# A nanobody against a NifU N-terminal domain protein

The binder covers a patch of strands and neighboring loops on its target, a eukaryotic NIF system FeS cluster assembly NifU N-terminal domain-containing protein. All structures and effects described here come from computer prediction, not measurement.

Target sequence: RLYHENVIDHYENPRNVGAMDKNAKDVGTGLVGAPACGDVMKLQIQVDENGTIVDSKFKTFGCGSAIASSSVATEWLKGKSVEDCLKIKNTDIASHLKLPPVKLHCSMLAEDAIKAAISDYKRKQ

Starting nanobody: QVQLQESGGGLVQAGGSLRLSCAASGSSVSTAYMTWYRQAPGKQREWVATMDESGSTYYASSVEGRFTLSRDNAKNTVYLQMNSLKPEDTAVYYCNLASEDDFYWGQGTQVTVSS

Residues are numbered sequentially along each chain, not by an antibody scheme. The target's strands offer nonpolar Leu31, Val40 and Phe61 alongside Lys42 and Lys59, while its loops contribute Lys22, Pro35, Ala36 and Cys37. Each trial is compared with the working design, the best so far, and its mutations are carried forward only where stated.

## The CDR3 contact with the target's Thr29 and Leu31

Problem: The binder's Glu100, in CDR3, lies against the target's Thr29 and Leu31 and makes a backbone hydrogen bond to Lys42. What does Glu100→Tyr do?

Solution: Predicted affinity falls. The variant has no reliable placement on the target, so contacts cannot explain the drop.

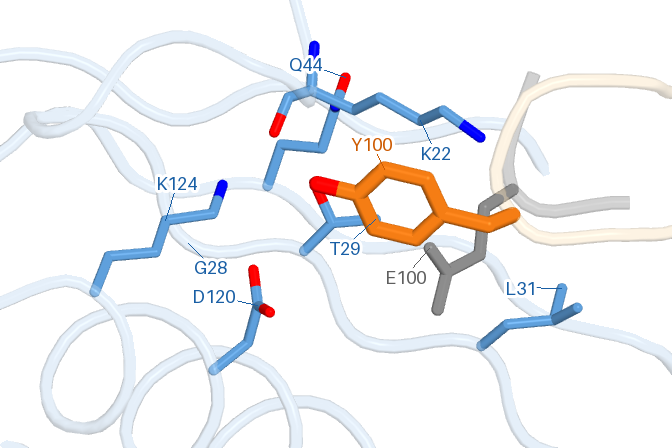
Glu100→Tyr overlaid on the earlier pose near the target's Lys22, Thr29 and Leu31, with the old side chain gray, the new one orange and target residues blue. Each close-up shows one of several predicted models, with close polar atoms joined by dashes; the text counts only contacts that most of the models share.

Problem: The binder's Val29, in CDR1, has no lasting target contact, while Glu100 meets Thr29, Leu31 and Lys42. How does Val29→Ile + Glu100→Tyr fare?

Solution: The pair ranks worse, and its position is again uncertain. Enlarging a side chain that makes no contact evidently does not rescue Tyr100.

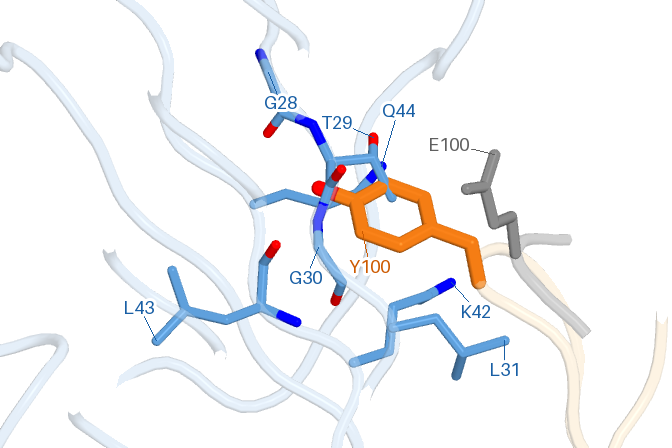
Glu100→Tyr overlaid on the earlier pose near the target's Thr29, Leu31 and Lys42.

## CDR1 and the strand around the target's Gly33

Problem: The binder's Tyr33 rests on the target's Leu31, Gly33 and Val40 and hydrogen-bonds to the Gly33 backbone. What follows from Tyr33→Asn?

Solution: It is predicted to be very harmful, leaving no dependable binding mode. Asparagine can form hydrogen bonds, but is probably too short and polar to cover this surface.

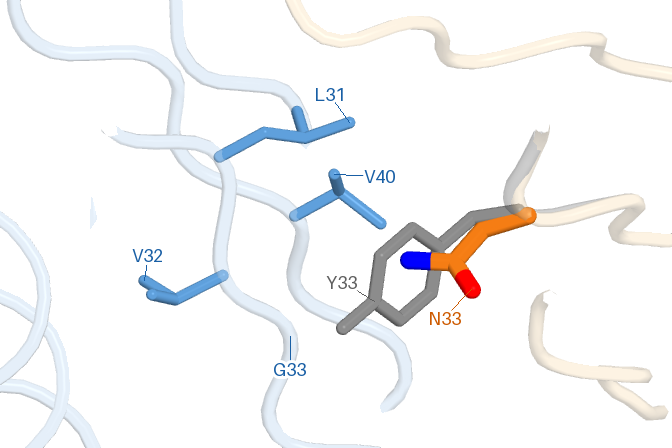
Tyr33→Asn overlaid on the earlier pose near the target's Leu31, Gly33 and Val40.

Problem: Besides Tyr33 on that strand, the binder's Ser99 in CDR3 grazes the target's Leu31 and Lys42. What about Tyr33→Ile + Ser99→Met?

Solution: Predicted affinity falls sharply, and the complex is poorly defined. Isoleucine lacks tyrosine's ring and hydroxyl, and methionine adds bulk, but their effects cannot be separated.

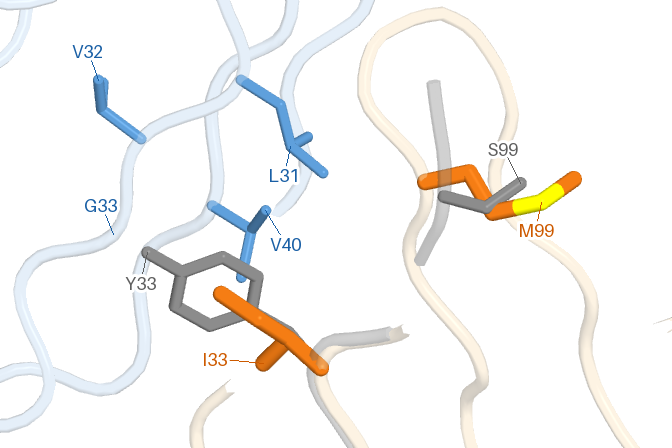
Tyr33→Ile + Ser99→Met overlaid on the earlier pose near the target's Leu31, Gly33 and Val40.

Problem: Tyr33→Phe removes only the hydroxyl from the ring lying over the target's Leu31, Gly33 and Val40. What is the effect?

Solution: The mutation is expected to hurt, though less than asparagine, and no convincing pose emerges. The hydroxyl seems to matter, plausibly through the hydrogen bond to Gly33.

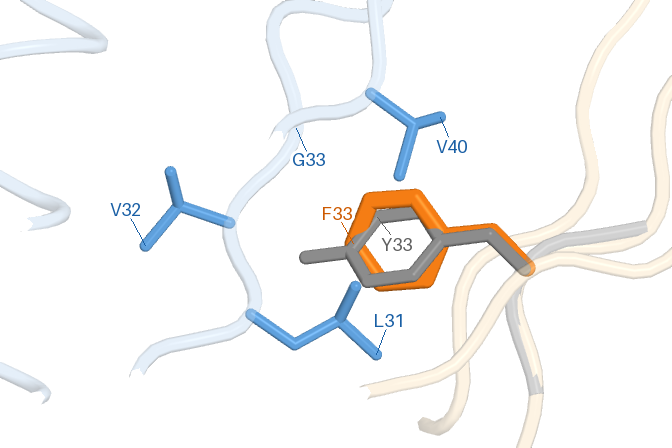
Tyr33→Phe overlaid on the earlier pose near the target's Leu31, Gly33 and Val40.

Problem: Tyr33→Arg swaps the same ring, with its bond to the target's Gly33, for a long, charged side chain. How does it compare?

Solution: It ranks worse, with an uncertain pose. Arginine has reach and hydrogen bond donors, but its flexibility and charge probably suit Leu31 and Val40 poorly.

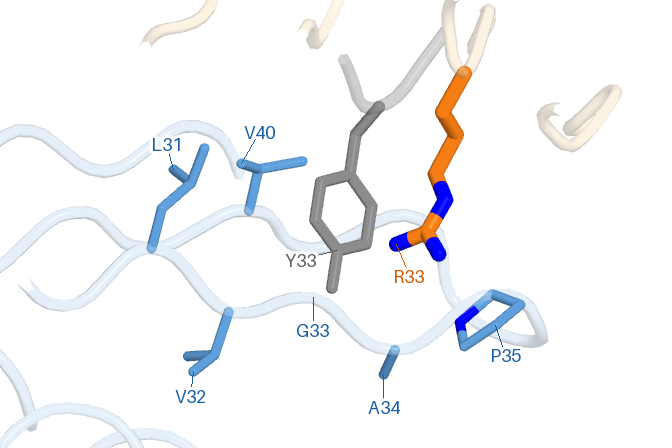
Tyr33→Arg beside the target's Leu31, Gly33, Pro35 and Val40.

## CDR2 and neighboring CDR3 positions

Problem: The binder's Thr50, in CDR2, only brushes the target's Gly38. What happens with Thr50→Ser?

Solution: It is predicted to be harmless but no gain, so threonine stays. Serine brushes Gly38 too, suggesting that the missing methyl group contributes little.

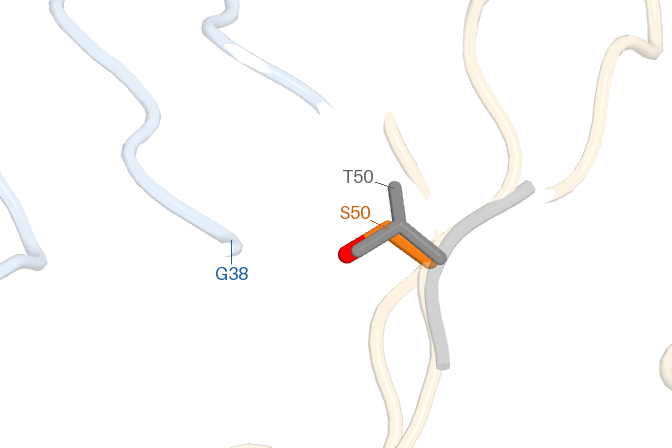
Thr50→Ser beside the target's Gly38.

Problem: The binder's Asp52, in CDR2, makes no persistent contact, and Glu100 meets the target's Thr29, Leu31 and Lys42. How does Asp52→Asn + Glu100→Tyr fare?

Solution: Predicted affinity rises, and both mutations enter the working design. Tyr100 keeps glutamate's contacts and also reaches the target's Lys22, whose long side chain can lie along a ring. The binder's framework Tyr37 loses a hydrogen bond to the backbone of the target's Gly38. Since Tyr100 alone ranks worse, Asn52 makes the difference in this pairing, though it is untested by itself. It has no steady contact either, so the contacts do not reveal why.

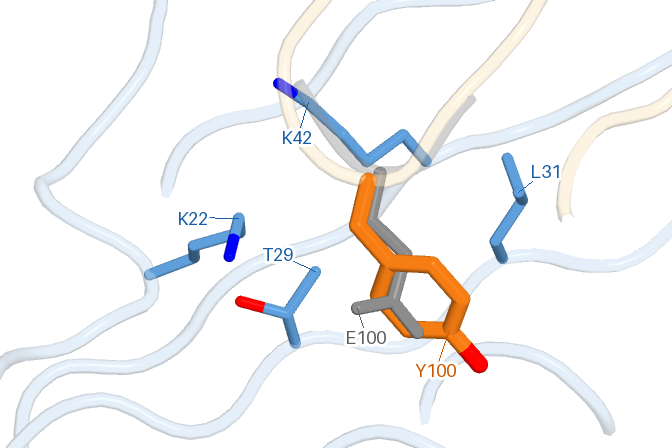
Glu100→Tyr beside the target's Lys22, Thr29, Leu31 and Lys42.

Problem: The binder's Tyr58, in CDR2, leans on the target's Pro35, and Asp102, in CDR3, forms a salt bridge with Lys59. What does Tyr58→Leu + Asp102→Ser do?

Solution: The pair is expected to reduce affinity greatly, and the binder has no reliable placement. Losing the ring, the charge or both could be responsible.

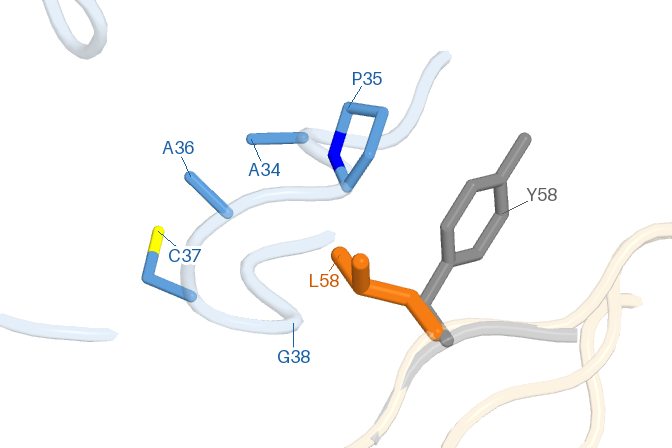
Tyr58→Leu overlaid on the earlier pose near the target's Pro35, Ala36 and Cys37.

Problem: Tyr58→Asp changes only the residue against the target's Pro35. What results?

Solution: It ranks far worse, even though Asp58 still touches Pro35 and the binder's Tyr37 regains its hydrogen bond to Gly38. Aromatic rings stack well on proline, and a small carboxylate is probably a poor substitute.

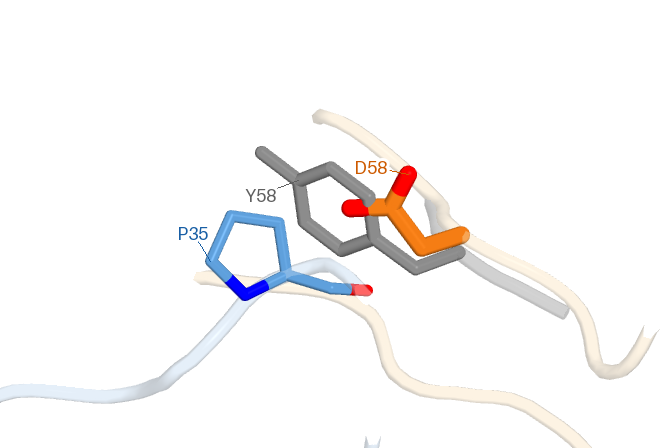
Tyr58→Asp beside the target's Pro35.

Problem: The binder's Asn52 has no steady partner, and Ser99 lightly touches the target's Leu31 and Lys42. What comes of Asn52→Asp + Ser99→Asp?

Solution: Predicted affinity drops steeply, with no trustworthy pose. The pair restores the unfavorable combination of Asp52 and Tyr100, so the new charge near Leu31 cannot be singled out.

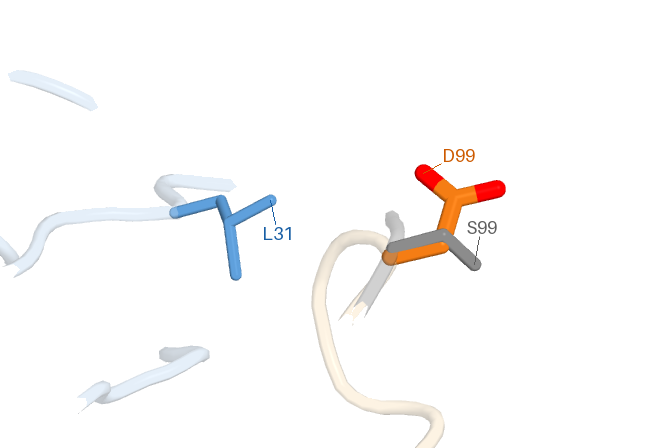
Ser99→Asp overlaid on the earlier pose near the target's Leu31.

## The surface around the target's Leu31, Val40 and Phe61

Problem: The binder's Phe103, in CDR3, contacts the target's Leu31, Val40, Lys42, Lys59, Thr60 and Phe61. What is the effect of Phe103→Val?

Solution: It is predicted to be very harmful, and the binding mode becomes uncertain. Valine is nonpolar but probably far too small to span these strands.

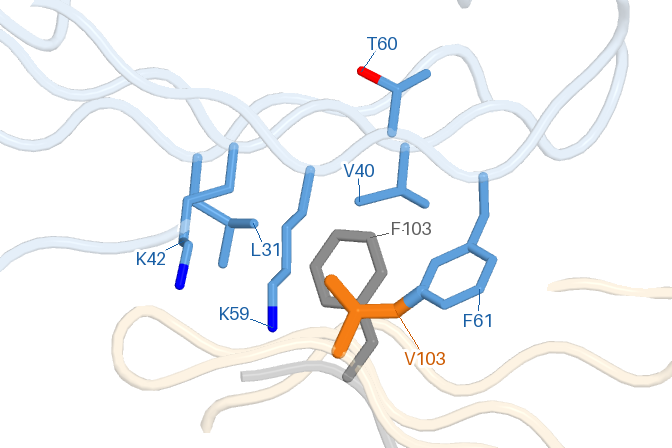
Phe103→Val beside the target's Leu31, Val40, Lys42, Lys59, Thr60 and Phe61.

Problem: The binder's Tyr33 now covers the target's Val32 as well as Leu31, Gly33 and Val40, and retains its hydrogen bond. How does Tyr33→Ser fare?

Solution: It ranks far worse and finds no dependable pose. A hydroxyl apparently needs the ring to cover the strand and carry it within reach of Gly33.

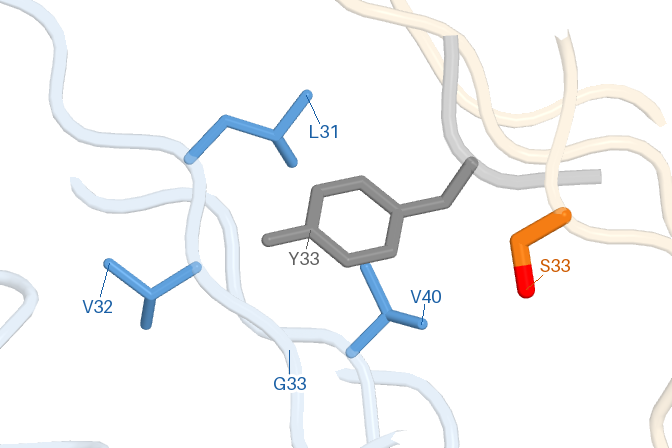
Tyr33→Ser beside the target's Leu31, Val32, Gly33 and Val40.

Problem: The binder's Ala98, in CDR3, just skims the target's Leu31 and Val40. What does Ala98→Ile bring?

Solution: Predicted affinity falls sharply, leaving the complex ill-defined. Although the neighbors are nonpolar, a branched side chain may crowd the interface or distort CDR3.

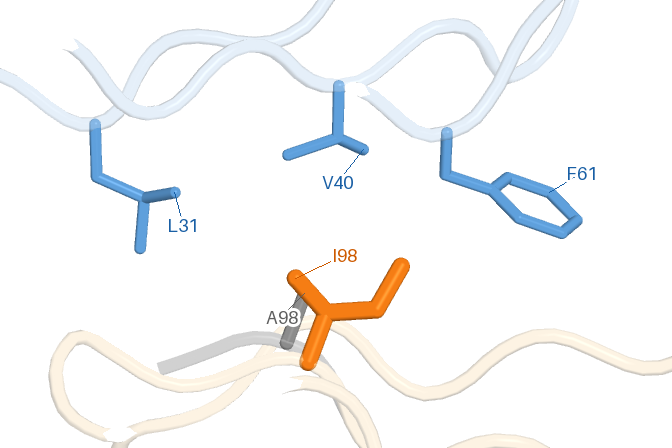
Ala98→Ile beside the target's Leu31, Val40 and Phe61.

Problem: The binder's Phe103 stretches from the target's Leu31 and Val40 across to Phe61. How does Phe103→Leu compare?

Solution: It is expected to hurt, though less than valine. Leu103 keeps Lys59, Thr60 and Phe61 but loses Leu31, Val40 and Lys42, and the binder's Tyr100 slips off Lys22. The trend suggests that this site needs the breadth of a ring.

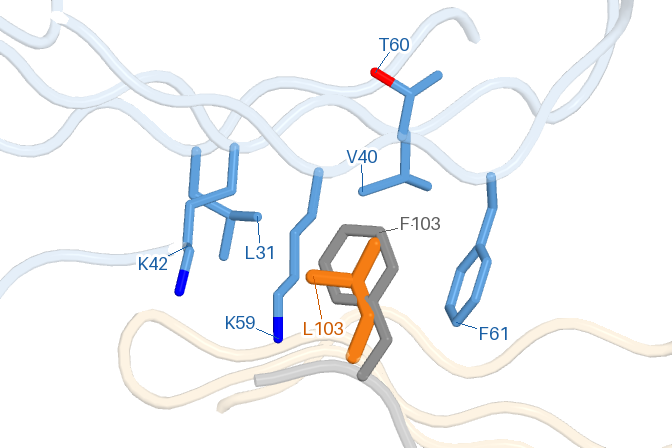
Phe103→Leu beside the target's Leu31, Val40, Lys42, Lys59, Thr60 and Phe61.

Problem: The binder's Tyr33 bonds to the target's Gly33, while Asp101, in CDR3, forms a salt bridge with Lys22 and a backbone hydrogen bond to Lys42. What follows from Tyr33→Asp + Asp101→His?

Solution: The pair ranks far worse, with no convincing placement. Losing Tyr33 could account for this alone, so the salt bridge's worth remains unclear.

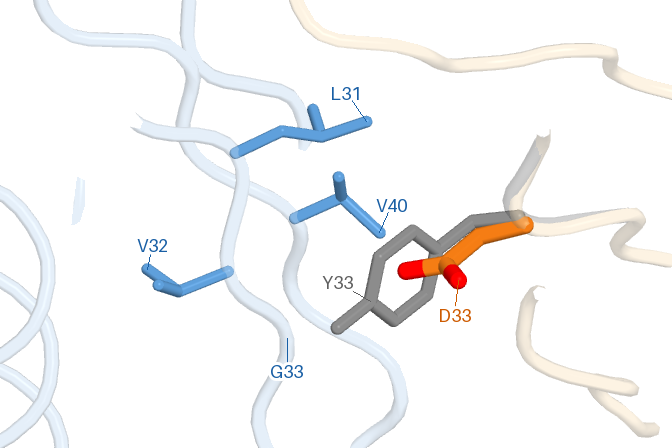
Tyr33→Asp overlaid on the earlier pose near the target's Leu31, Val32, Gly33 and Val40.

Problem: The binder's Ser99 grazes the target's Leu31 and Lys42, and Tyr100 lies against Lys22, Thr29 and Leu31. What about Ser99→Phe + Tyr100→Leu?

Solution: Together they are expected to reduce affinity greatly, and the pose is unreliable. Phenylalanine may not fit, or leucine may cover too little; the trial cannot distinguish these.

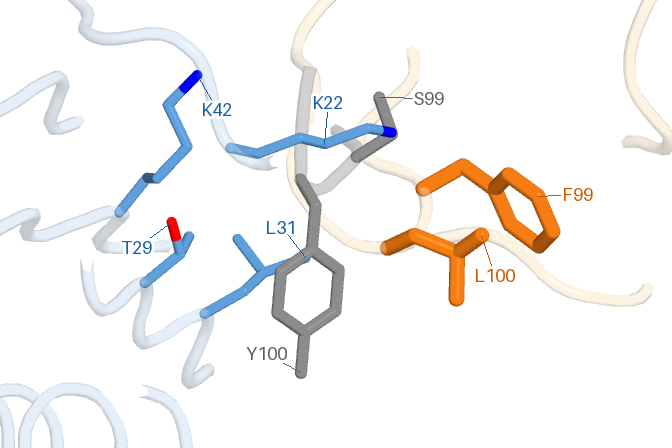
Ser99→Phe + Tyr100→Leu beside the target's Lys22, Thr29, Leu31 and Lys42.

Problem: The binder's Glu53, in CDR2, makes only glancing contact with the target's Leu31. What does Glu53→Leu do?

Solution: It is predicted to be helpful and joins the working design. Leu53 settles against Leu31, probably because a nonpolar side chain covers that residue more readily than a carboxylate that prefers water.

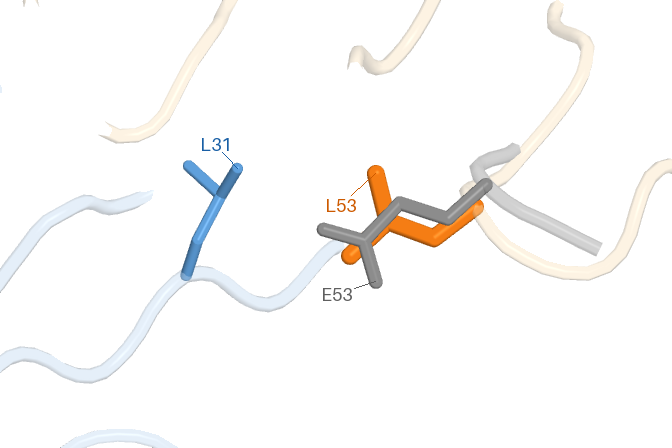
Glu53→Leu beside the target's Leu31.

## The whole interface

The best design carries Asp52→Asn + Glu53→Leu + Glu100→Tyr. It ranks far better than the start, although confidence in its predicted interface is only moderate.

Final nanobody: QVQLQESGGGLVQAGGSLRLSCAASGSSVSTAYMTWYRQAPGKQREWVATMNLSGSTYYASSVEGRFTLSRDNAKNTVYLQMNSLKPEDTAVYYCNLASYDDFYWGQGTQVTVSS

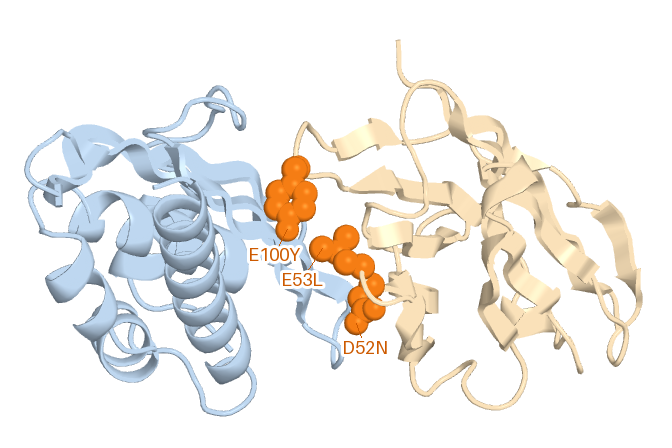
The final complex, with the target pale blue, the binder pale orange and side chains that differ from the start as orange spheres.

The predictions favor aromatic side chains at three central binder positions: Tyr33 to cover the target's Leu31 and Val40 and bond to the Gly33 backbone, Phe103 to span the strands from Leu31 to Phe61, and Tyr58 to meet Pro35. They also favor nonpolar Leu53 against the target's Leu31, and Tyr100 against Lys22, Thr29 and Leu31 when paired with Asn52.

The binder's Asp101 and Asp102 complement the target's Lys22 and Lys59, though neither is tested alone. Its framework Tyr37, Arg45 and Trp105 surround the target's Phe61, and Trp47 covers Ala36, Cys37 and Gly38, all untested by mutation. Binder position 50 accepts serine or threonine.

The predictions argue against replacing the three central rings, adding bulk at binder position 98, or pairing Asp52 with Tyr100. Keeping Ser99 is the cautious choice, since every replacement ranks far worse, though always alongside another mutation.